# Mutating a nanobody against a bacterial DUF3791 domain-containing protein

The target is a bacterial DUF3791 domain-containing protein: MGSKYTYHGIDITLDVYEKICSVVELMAEKENKTFDECYFLFSSSEVYELLQNEESLMWSESAEYLLDEYYRRQEPILA

The starting nanobody, numbered sequentially: QVQLQESGGGLVQAGGSLRLSCAASGTTLSIYSMGWYRQAPGKQREWVAGIGPKGGTNYADFVKGRFTISRDNAKNTVFLQMNSLKPEDTAVYYCNRVVASRLEDEGPWGKGTQVTVSS

Backbone model:
């Protein structure tokens, strides 16, 4: 299996996957929800998209920072 | 006001199939992440499956490979196709929005639809 994510020639695929898992685990603990539900929520978010964009450098941030960004970016519910 | 109506439940033998429907009035479901939840007697309501506004889906481990969530936005309806049913799937099934706790959980719950799976 080849590299899925690279940053200036460095393979960061494992870093991206581990970060996604860490954020979802933290969300599951904070929300008292299953991993699968939180993965569903997180994988539908802008932060998740940015994590997969190598140039965003989001993959280098802490899971706590990323989860805070997730909550900060939530759109208000409109009627 | 928002109302959710679940239907399609019933009594079925193990290994059988059912298709649940969730119709909404007073809101447009297409803009929300929607999900199915279930609650057996004496247990907490648990998330079963979710579908996002762009069609992304995910499932609880206990139903992966057996259940399929889908939506028909023109009919303002969400579905749950349940195959290979087991007695442990016996529960009242509900639909609702799937939200993080930071957002207000303001969606009403419907009455649900009973699924009973006999061995």
């Amino acid at each position: 299996m080849g590299s899925k994510y690279t940053y200036h020639g460095i393979d960061i695929t494992l870093d991206v996957y581990e970060k996604i898992c860490s954020v979802v685990e933290l969300m599951a603990e904070k929300e008292n929800k299953t991993f699968d539900e939180c993965y569903f929520l997180f994988s539908s978010s802008e932060v998740y998209e940015l994590l997969q964009n190598e140039e965003s450098l989001m993959w280098s941030e802490s899971a706590e920072y990323l989860l805070d960004e997730y909550y900060r970016r939530q759109e208000p519910i409109l009627a | 006001q928002v109302q959710l109506q679940e239907s399609g439940g019933g009594l079925v033998q193990a290994g059988g199939s059912l298709r649940l429907s969730c119709a909404a009035s007073g809101t447009t479901l297409s803009i929300y992440s929607m999900g199915w939840y279930r609650q057996a007697p004496g247990k907490q309501r648990e998330w079963v499956a979710g579908i996002g506004p762009k069609g992304g889906t995910n499932y609880a481990d206990f139903v992966k490979g057996r259940f399929t969530i889908s939506r028909d936005n023109a009919k303002n309806t969400v579905f749950l196709q349940m195959n290979s049913l087991k007695p442990e799937d016996t529960a009242v099934y509900y639909c609702n929005r799937v939200v993080a706790s930071r957002l207000e959980d303001e969606g009403p719950w419907g009455k649900g639809t009973q699924v009973t799976v006999s061995s």

All structures and outcomes here come from computational prediction, and none has been measured in an assay.

## Round 1: p.Tyr32Pro and p.Thr57Lys

After p.Tyr32Pro and p.Thr57Lys, the nanobody likely binds far more loosely than the starting design, our first reference. There, Tyr32 in CDR1 rests against target Ile77, and Thr57 in CDR2 grazes target Phe40. The variant cannot be placed reliably. Proline may distort CDR1, but the two effects cannot be separated.

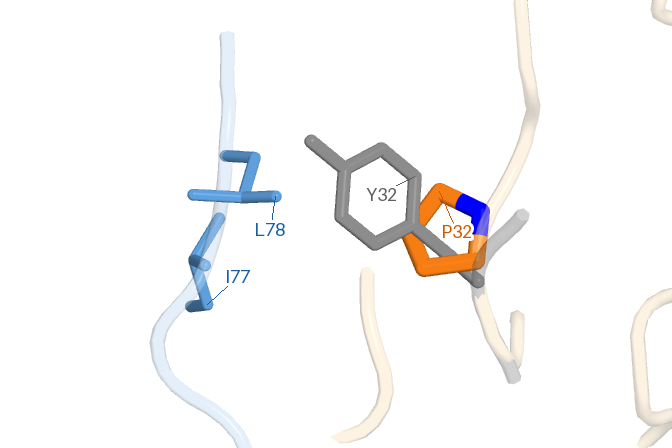
Binder p.Tyr32Pro overlaid on the reference pose, with the old side chain gray, the new one orange, and target Ile77 and Leu78 blue. Throughout, dashed lines are the polar contacts of just the one model drawn; some don't hold up in repeat predictions, and the text doesn't count them.

## Round 2: p.Ser101Val

Set against the reference, the p.Ser101Val variant is predicted to bind tighter. Ser101 in CDR3 hydrogen-bonds to target Glu31 through both backbone and side chain, and valine keeps only the backbone bond. The hydroxyl therefore seems dispensable, although the contacts do not explain the gain. This variant becomes the reference.

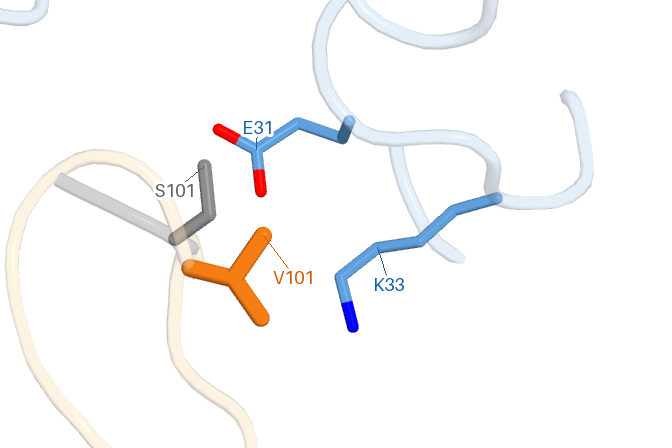
Binder p.Ser101Val beside target Glu31 and Lys33.

## Round 3: p.Arg102Leu

Once p.Arg102Leu is made, the nanobody is expected to grip far more loosely. In the reference, Arg102 in CDR3 lies against target Lys30, Glu31 and Tyr71, hydrogen-bonding to the Lys30 backbone and, through its own backbone, to Glu31. Leucine yields no trustworthy pose, probably because it lacks arginine's reach and polar tip. Arginine stays.

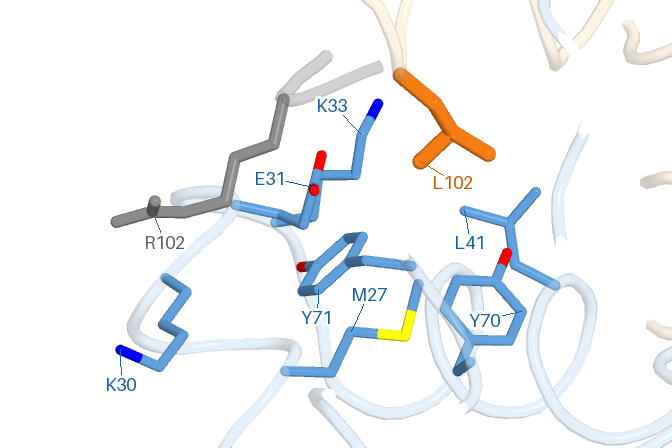
Binder p.Arg102Leu overlaid on the reference pose, near target Lys30, Glu31 and Tyr71.

## Round 4: p.Gly52Ala, p.Ala100Asn and p.Glu106Pro

With p.Gly52Ala, p.Ala100Asn and p.Glu106Pro, predicted recognition of the target improves. In CDR2, Ala52 presses against target Phe40, which glycine only brushed. In CDR3, Asn100 turns alanine's glancing contacts into packing against target Glu31, Tyr70 and Tyr71, and adds a hydrogen bond to Tyr70. Binder Val101 also gains contact with target Lys33, while binder position 106 makes no lasting contact before or after.

A methyl against an aromatic ring and an amide among polar groups both make chemical sense, but neither is tested alone. All three mutations enter the reference.

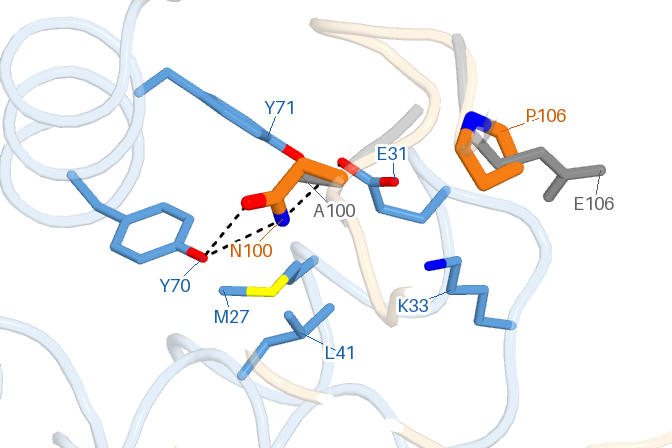
Binder p.Ala100Asn and p.Glu106Pro, with target Glu31, Tyr70 and Tyr71.

## Round 5: p.Gly50Asp and p.Asn58Ser

After p.Gly50Asp and p.Asn58Ser, both in CDR2, binding is likely much looser. In the reference, Gly50 skims target Phe40, while Asn58 leans on that ring and hydrogen-bonds to the backbone of target Asp36. No dependable complex emerges, and the pair is dropped. I suspect there is little room for a side chain at position 50.

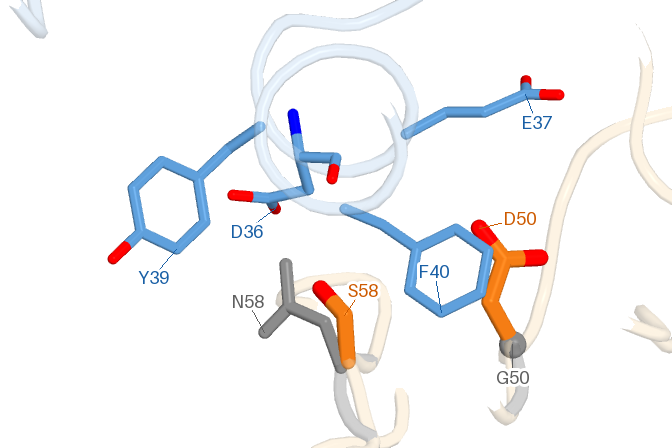
Binder p.Asn58Ser and p.Gly50Asp overlaid on the reference pose, near target Asp36, Glu37 and Phe40.

## Round 6: p.Ile51Phe and p.Leu103His

Compared with the reference, the p.Ile51Phe and p.Leu103His variant is predicted to bind more weakly. Binder position 51 only grazes target Phe40 either way. Leu103 in CDR3 nestles against target Tyr71 and Gln74, whereas histidine merely brushes target Glu75 and Pro76. Binder Val101 also loses its packing with target Lys33, as does binder Arg102 with target Lys30 and Glu31. Leucine may thus help seat the whole loop, and neither mutation is kept.

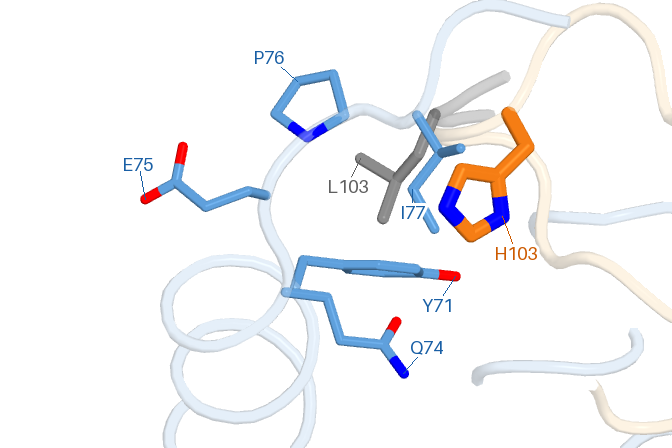
Binder p.Leu103His with target Tyr71, Gln74, Glu75 and Pro76.

## Round 7: p.Gly50His, p.Gly56Ser and p.Tyr59Leu

Once p.Gly50His, p.Gly56Ser and p.Tyr59Leu are made, the modelled grip is far looser, so the reference stands. These CDR2 positions originally make only light contact, the glycines with target Phe40 and the tyrosine with target Asp36. The variant's placement is uncertain. Crowding at position 50 is again plausible, though the other mutations may contribute.

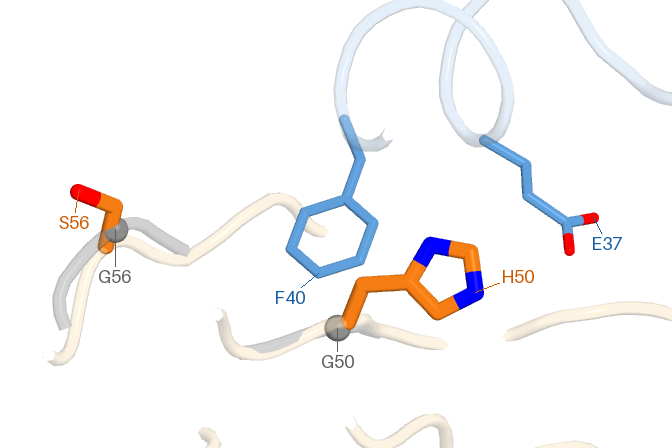
Binder p.Gly50His and p.Gly56Ser overlaid on the reference pose, with target Glu37 and Phe40.

## Round 8: p.Ile51Leu and p.Leu103Ala

In the p.Ile51Leu and p.Leu103Ala variant, computed recognition is poorer. Binder position 51 still just skims target Phe40, but Ala103 gives up leucine's contacts with target Tyr71 and Gln74. Binder Asn100, Val101 and Arg102 also lose packing against target Glu31, Lys33 and Lys30, respectively. As in round 6, Leu103 appears to brace its neighbours, and the reference is retained.

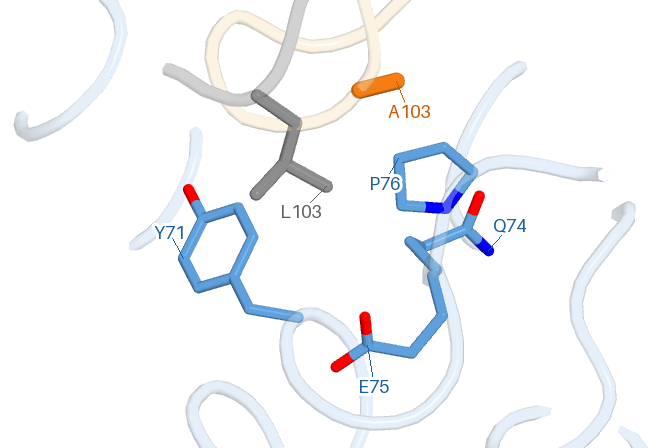
Binder p.Leu103Ala with target Tyr71 and Gln74.

## Round 9: p.Gly50Val, p.Val98Thr and p.Arg102Lys

After p.Gly50Val, p.Val98Thr and p.Arg102Lys, the nanobody likely binds far more loosely. Val98 in CDR3 normally sits against target Glu37, Phe40 and Leu41, a largely hydrophobic helical patch that may disfavour threonine's hydroxyl. Lysine keeps the charge of binder Arg102 but lacks its flat guanidinium, and binder Val50 adds bulk near target Phe40. Without a credible pose, the cause stays open. All three are discarded.

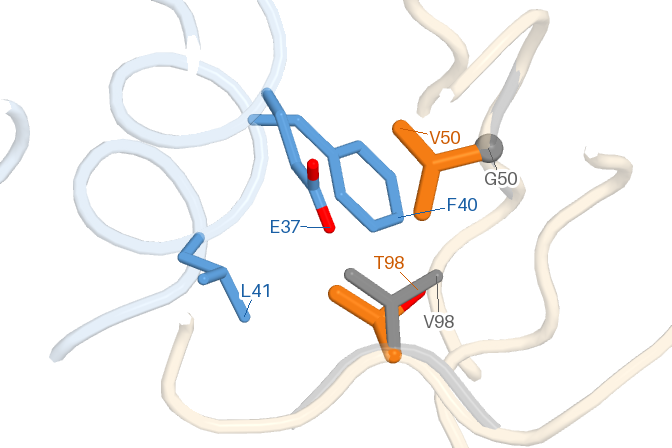
Binder p.Val98Thr and p.Gly50Val overlaid on the reference pose, near target Glu37, Phe40 and Leu41.

## Round 10: p.Ser33Met and p.Asn100His

Against the reference, the p.Ser33Met and p.Asn100His variant is predicted to be a much weaker binder. Ser33 in CDR1 already fits against target Phe40, and binder Asn100 hydrogen-bonds to target Tyr70. Both replacements are larger and may overfill their sites, although the modelled complex is too uncertain to show this. Neither is kept.

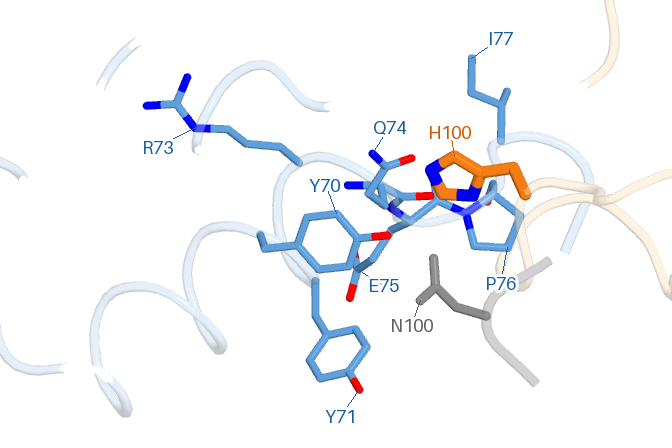
Binder p.Asn100His overlaid on the reference pose, with target Tyr70, Tyr71 and Gln74.

## Round 11: p.Gly50Phe and p.Asn100Gln

Once p.Gly50Phe and p.Asn100Gln are in place, the expected grip is far looser. Glutamine retains the amide of binder Asn100, but its extra methylene could spoil the fit against target Glu31, Tyr70 and Tyr71. Alternatively, a ring at binder position 50 may collide with target Phe40. There is no reliable pose to decide between these, and the reference holds.

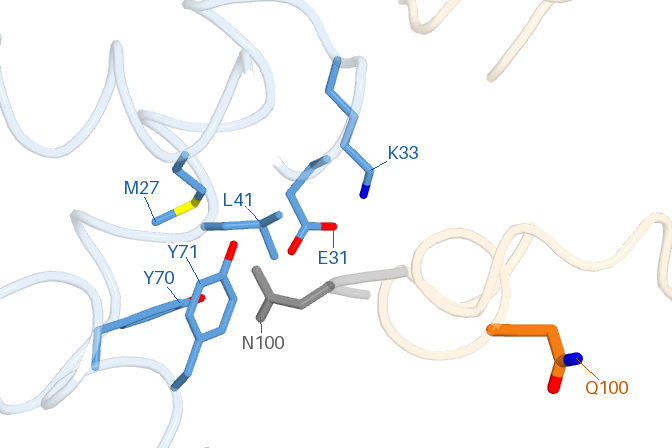
Binder p.Asn100Gln overlaid on the reference pose, near target Glu31, Tyr70 and Tyr71.

## Round 12: p.Gly50Ala, p.Val101Tyr and p.Leu103Val

With p.Gly50Ala, p.Val101Tyr and p.Leu103Val, predicted recognition is far poorer. Binder Val101 fits against target Glu31 and Lys33, where tyrosine may be too bulky, while valine at 103 may fall short of target Tyr71 and Gln74. The variant has no convincing pose and is set aside. Whether binder position 50 could accept even a methyl remains unresolved.

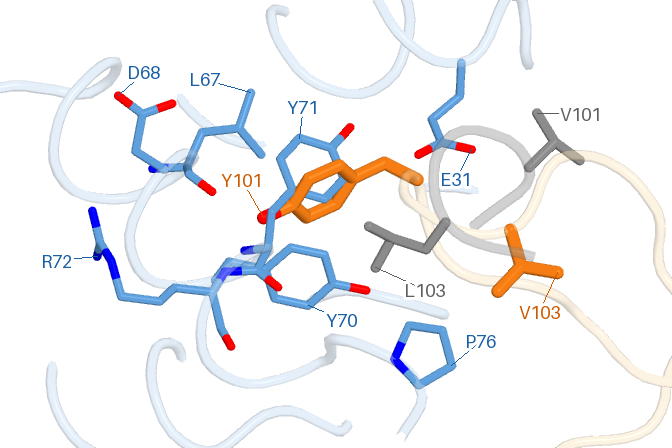
Binder p.Val101Tyr and p.Leu103Val overlaid on the reference pose, with target Glu31, Tyr70 and Tyr71.

## Round 13: p.Val99Ile, p.Val101Ile and p.Glu104Asp

After p.Val99Ile, p.Val101Ile and p.Glu104Asp, binding is likely much looser. In the reference CDR3, Val99 and Val101 make backbone hydrogen bonds to target Lys33 and Glu31, respectively, and Glu104 brushes target Pro76. These conservative mutations could in principle preserve both bonds, so the contacts do not explain why the pose becomes unreliable. None is carried forward.

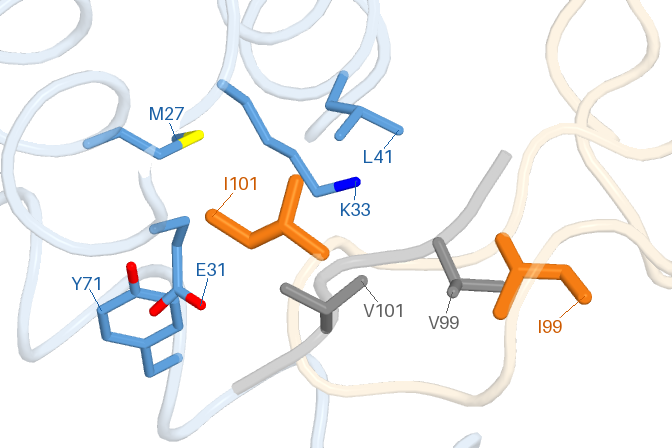
Binder p.Val101Ile and p.Val99Ile with target Glu31, Lys33 and Leu41.

## Round 14: p.Asn58Gln and p.Leu103Gly

Next to the reference, the p.Asn58Gln and p.Leu103Gly variant is computed to bind far more weakly. Glutamine lengthens a binder side chain already touching target Asp36 and Phe40. Glycine removes the one that meets target Tyr71 and Gln74, and may make CDR3 floppier. Either could matter, but the variant cannot be positioned with confidence. Both are dropped.

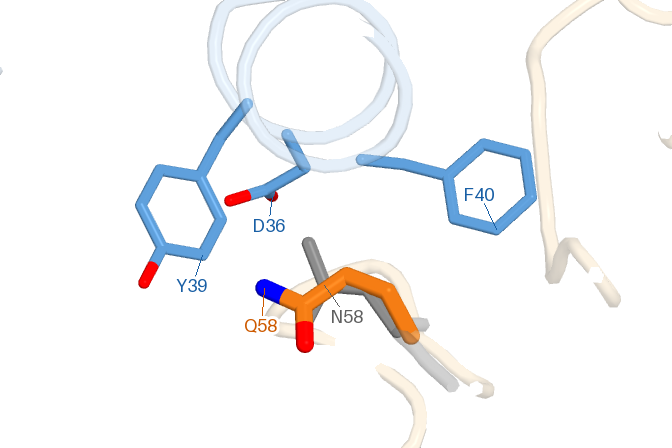
Binder p.Asn58Gln with target Asp36, Tyr39 and Phe40.

## Round 15: p.Leu29Val and p.Asn58Gly

Once p.Leu29Val and p.Asn58Gly are made, the nanobody is predicted to grip more tightly. Position 29 in CDR1 has no persistent target contact either way. Binder Gly58 gives up the hydrogen bond to target Asp36 and only grazes target Phe40, and binder Arg102 loses its packing against target Lys30.

In exchange, framework Tyr37 now meets target Glu37, and framework Asp61 no longer holds its negative charge close to target Asp36. Trimming position 58 perhaps lets the framework settle better, though Val29 could act indirectly. Both mutations join the reference.

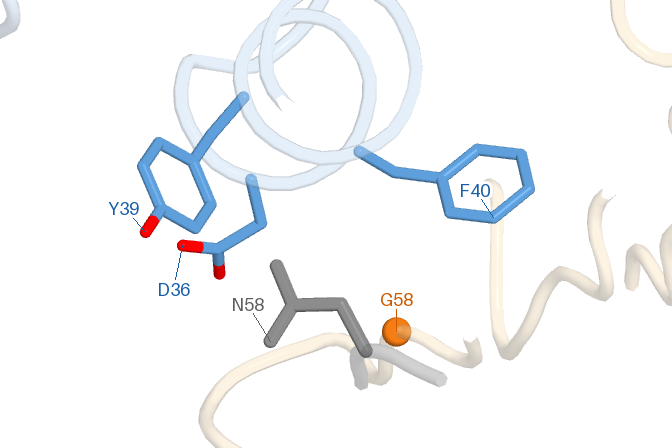
Binder p.Asn58Gly with target Asp36, Tyr39 and Phe40.

## Round 16: p.Thr28Ile, p.Gly56Asn and p.Arg102Leu

In the p.Thr28Ile, p.Gly56Asn and p.Arg102Leu variant, modelled recognition is far poorer. In the reference, binder Thr28 makes no stable contact, Gly56 skims target Phe40, and Arg102 lies against target Glu31 and Tyr71. The variant lacks a trustworthy pose and is discarded. Losing arginine is the likeliest cause, since that mutation alone had a similar effect in round 3.

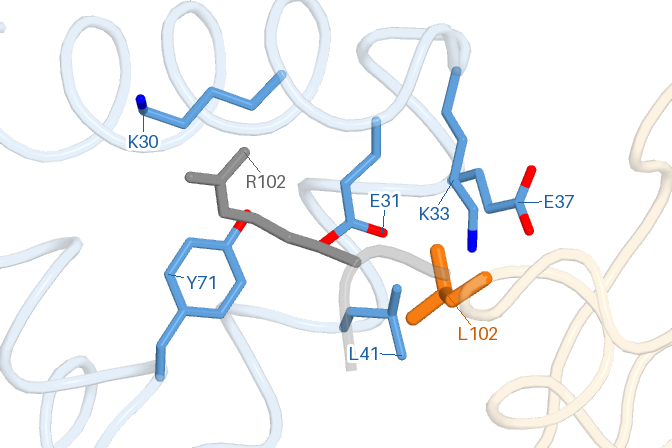
Binder p.Arg102Leu overlaid on the reference pose, with target Lys30, Glu31 and Tyr71.

## The final design and the target's preferences

The best design overall comes from round 15: QVQLQESGGGLVQAGGSLRLSCAASGTTVSIYSMGWYRQAPGKQREWVAGIAPKGGTGYADFVKGRFTISRDNAKNTVFLQMNSLKPEDTAVYYCNRVVNVRLEDPGPWGKGTQVTVSS

It carries p.Leu29Val, p.Gly52Ala, p.Asn58Gly, p.Ala100Asn, p.Ser101Val and p.Glu106Pro. Its interface is confidently modelled, and its predicted binding is far better than the starting design's.

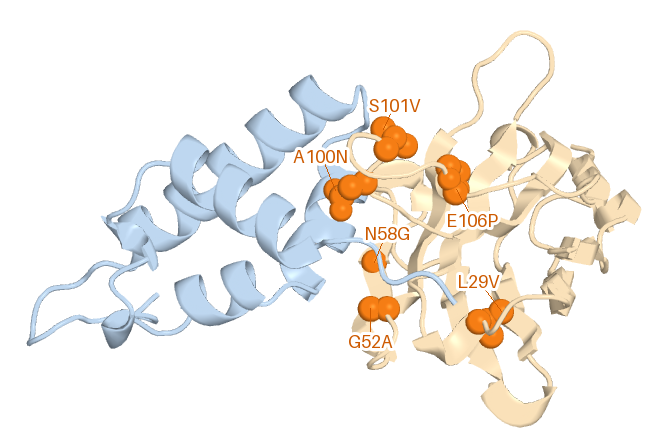
The final complex, with the target pale blue, the binder pale orange and mutated side chains as orange spheres.

The predictions favour a binder that covers two largely helical patches. The first, around target Phe40, takes small binder side chains at Ser33 and Ala52 and hydrophobic ones at Trp47 and Val98. Beside it, binder Tyr37 hydrogen-bonds to target Glu37, and binder Asp61 makes a backbone hydrogen bond with target Asp36. Glycine suits binder position 58 and is the safest choice at 50, where every replacement fares badly, though always alongside other mutations.

The second patch, around target Glu31, Tyr70 and Tyr71, is held by CDR3. Here the predictions favour a short amide at 100, a compact valine at 101, arginine at 102 despite nearby target Lys30, and leucine's hydrophobic reach at 103. They argue against enlarging binder positions 99 to 101, shortening Leu103 or replacing Arg102. Of these preferences, only valine over serine at 101 and arginine over leucine at 102 rest on single mutations.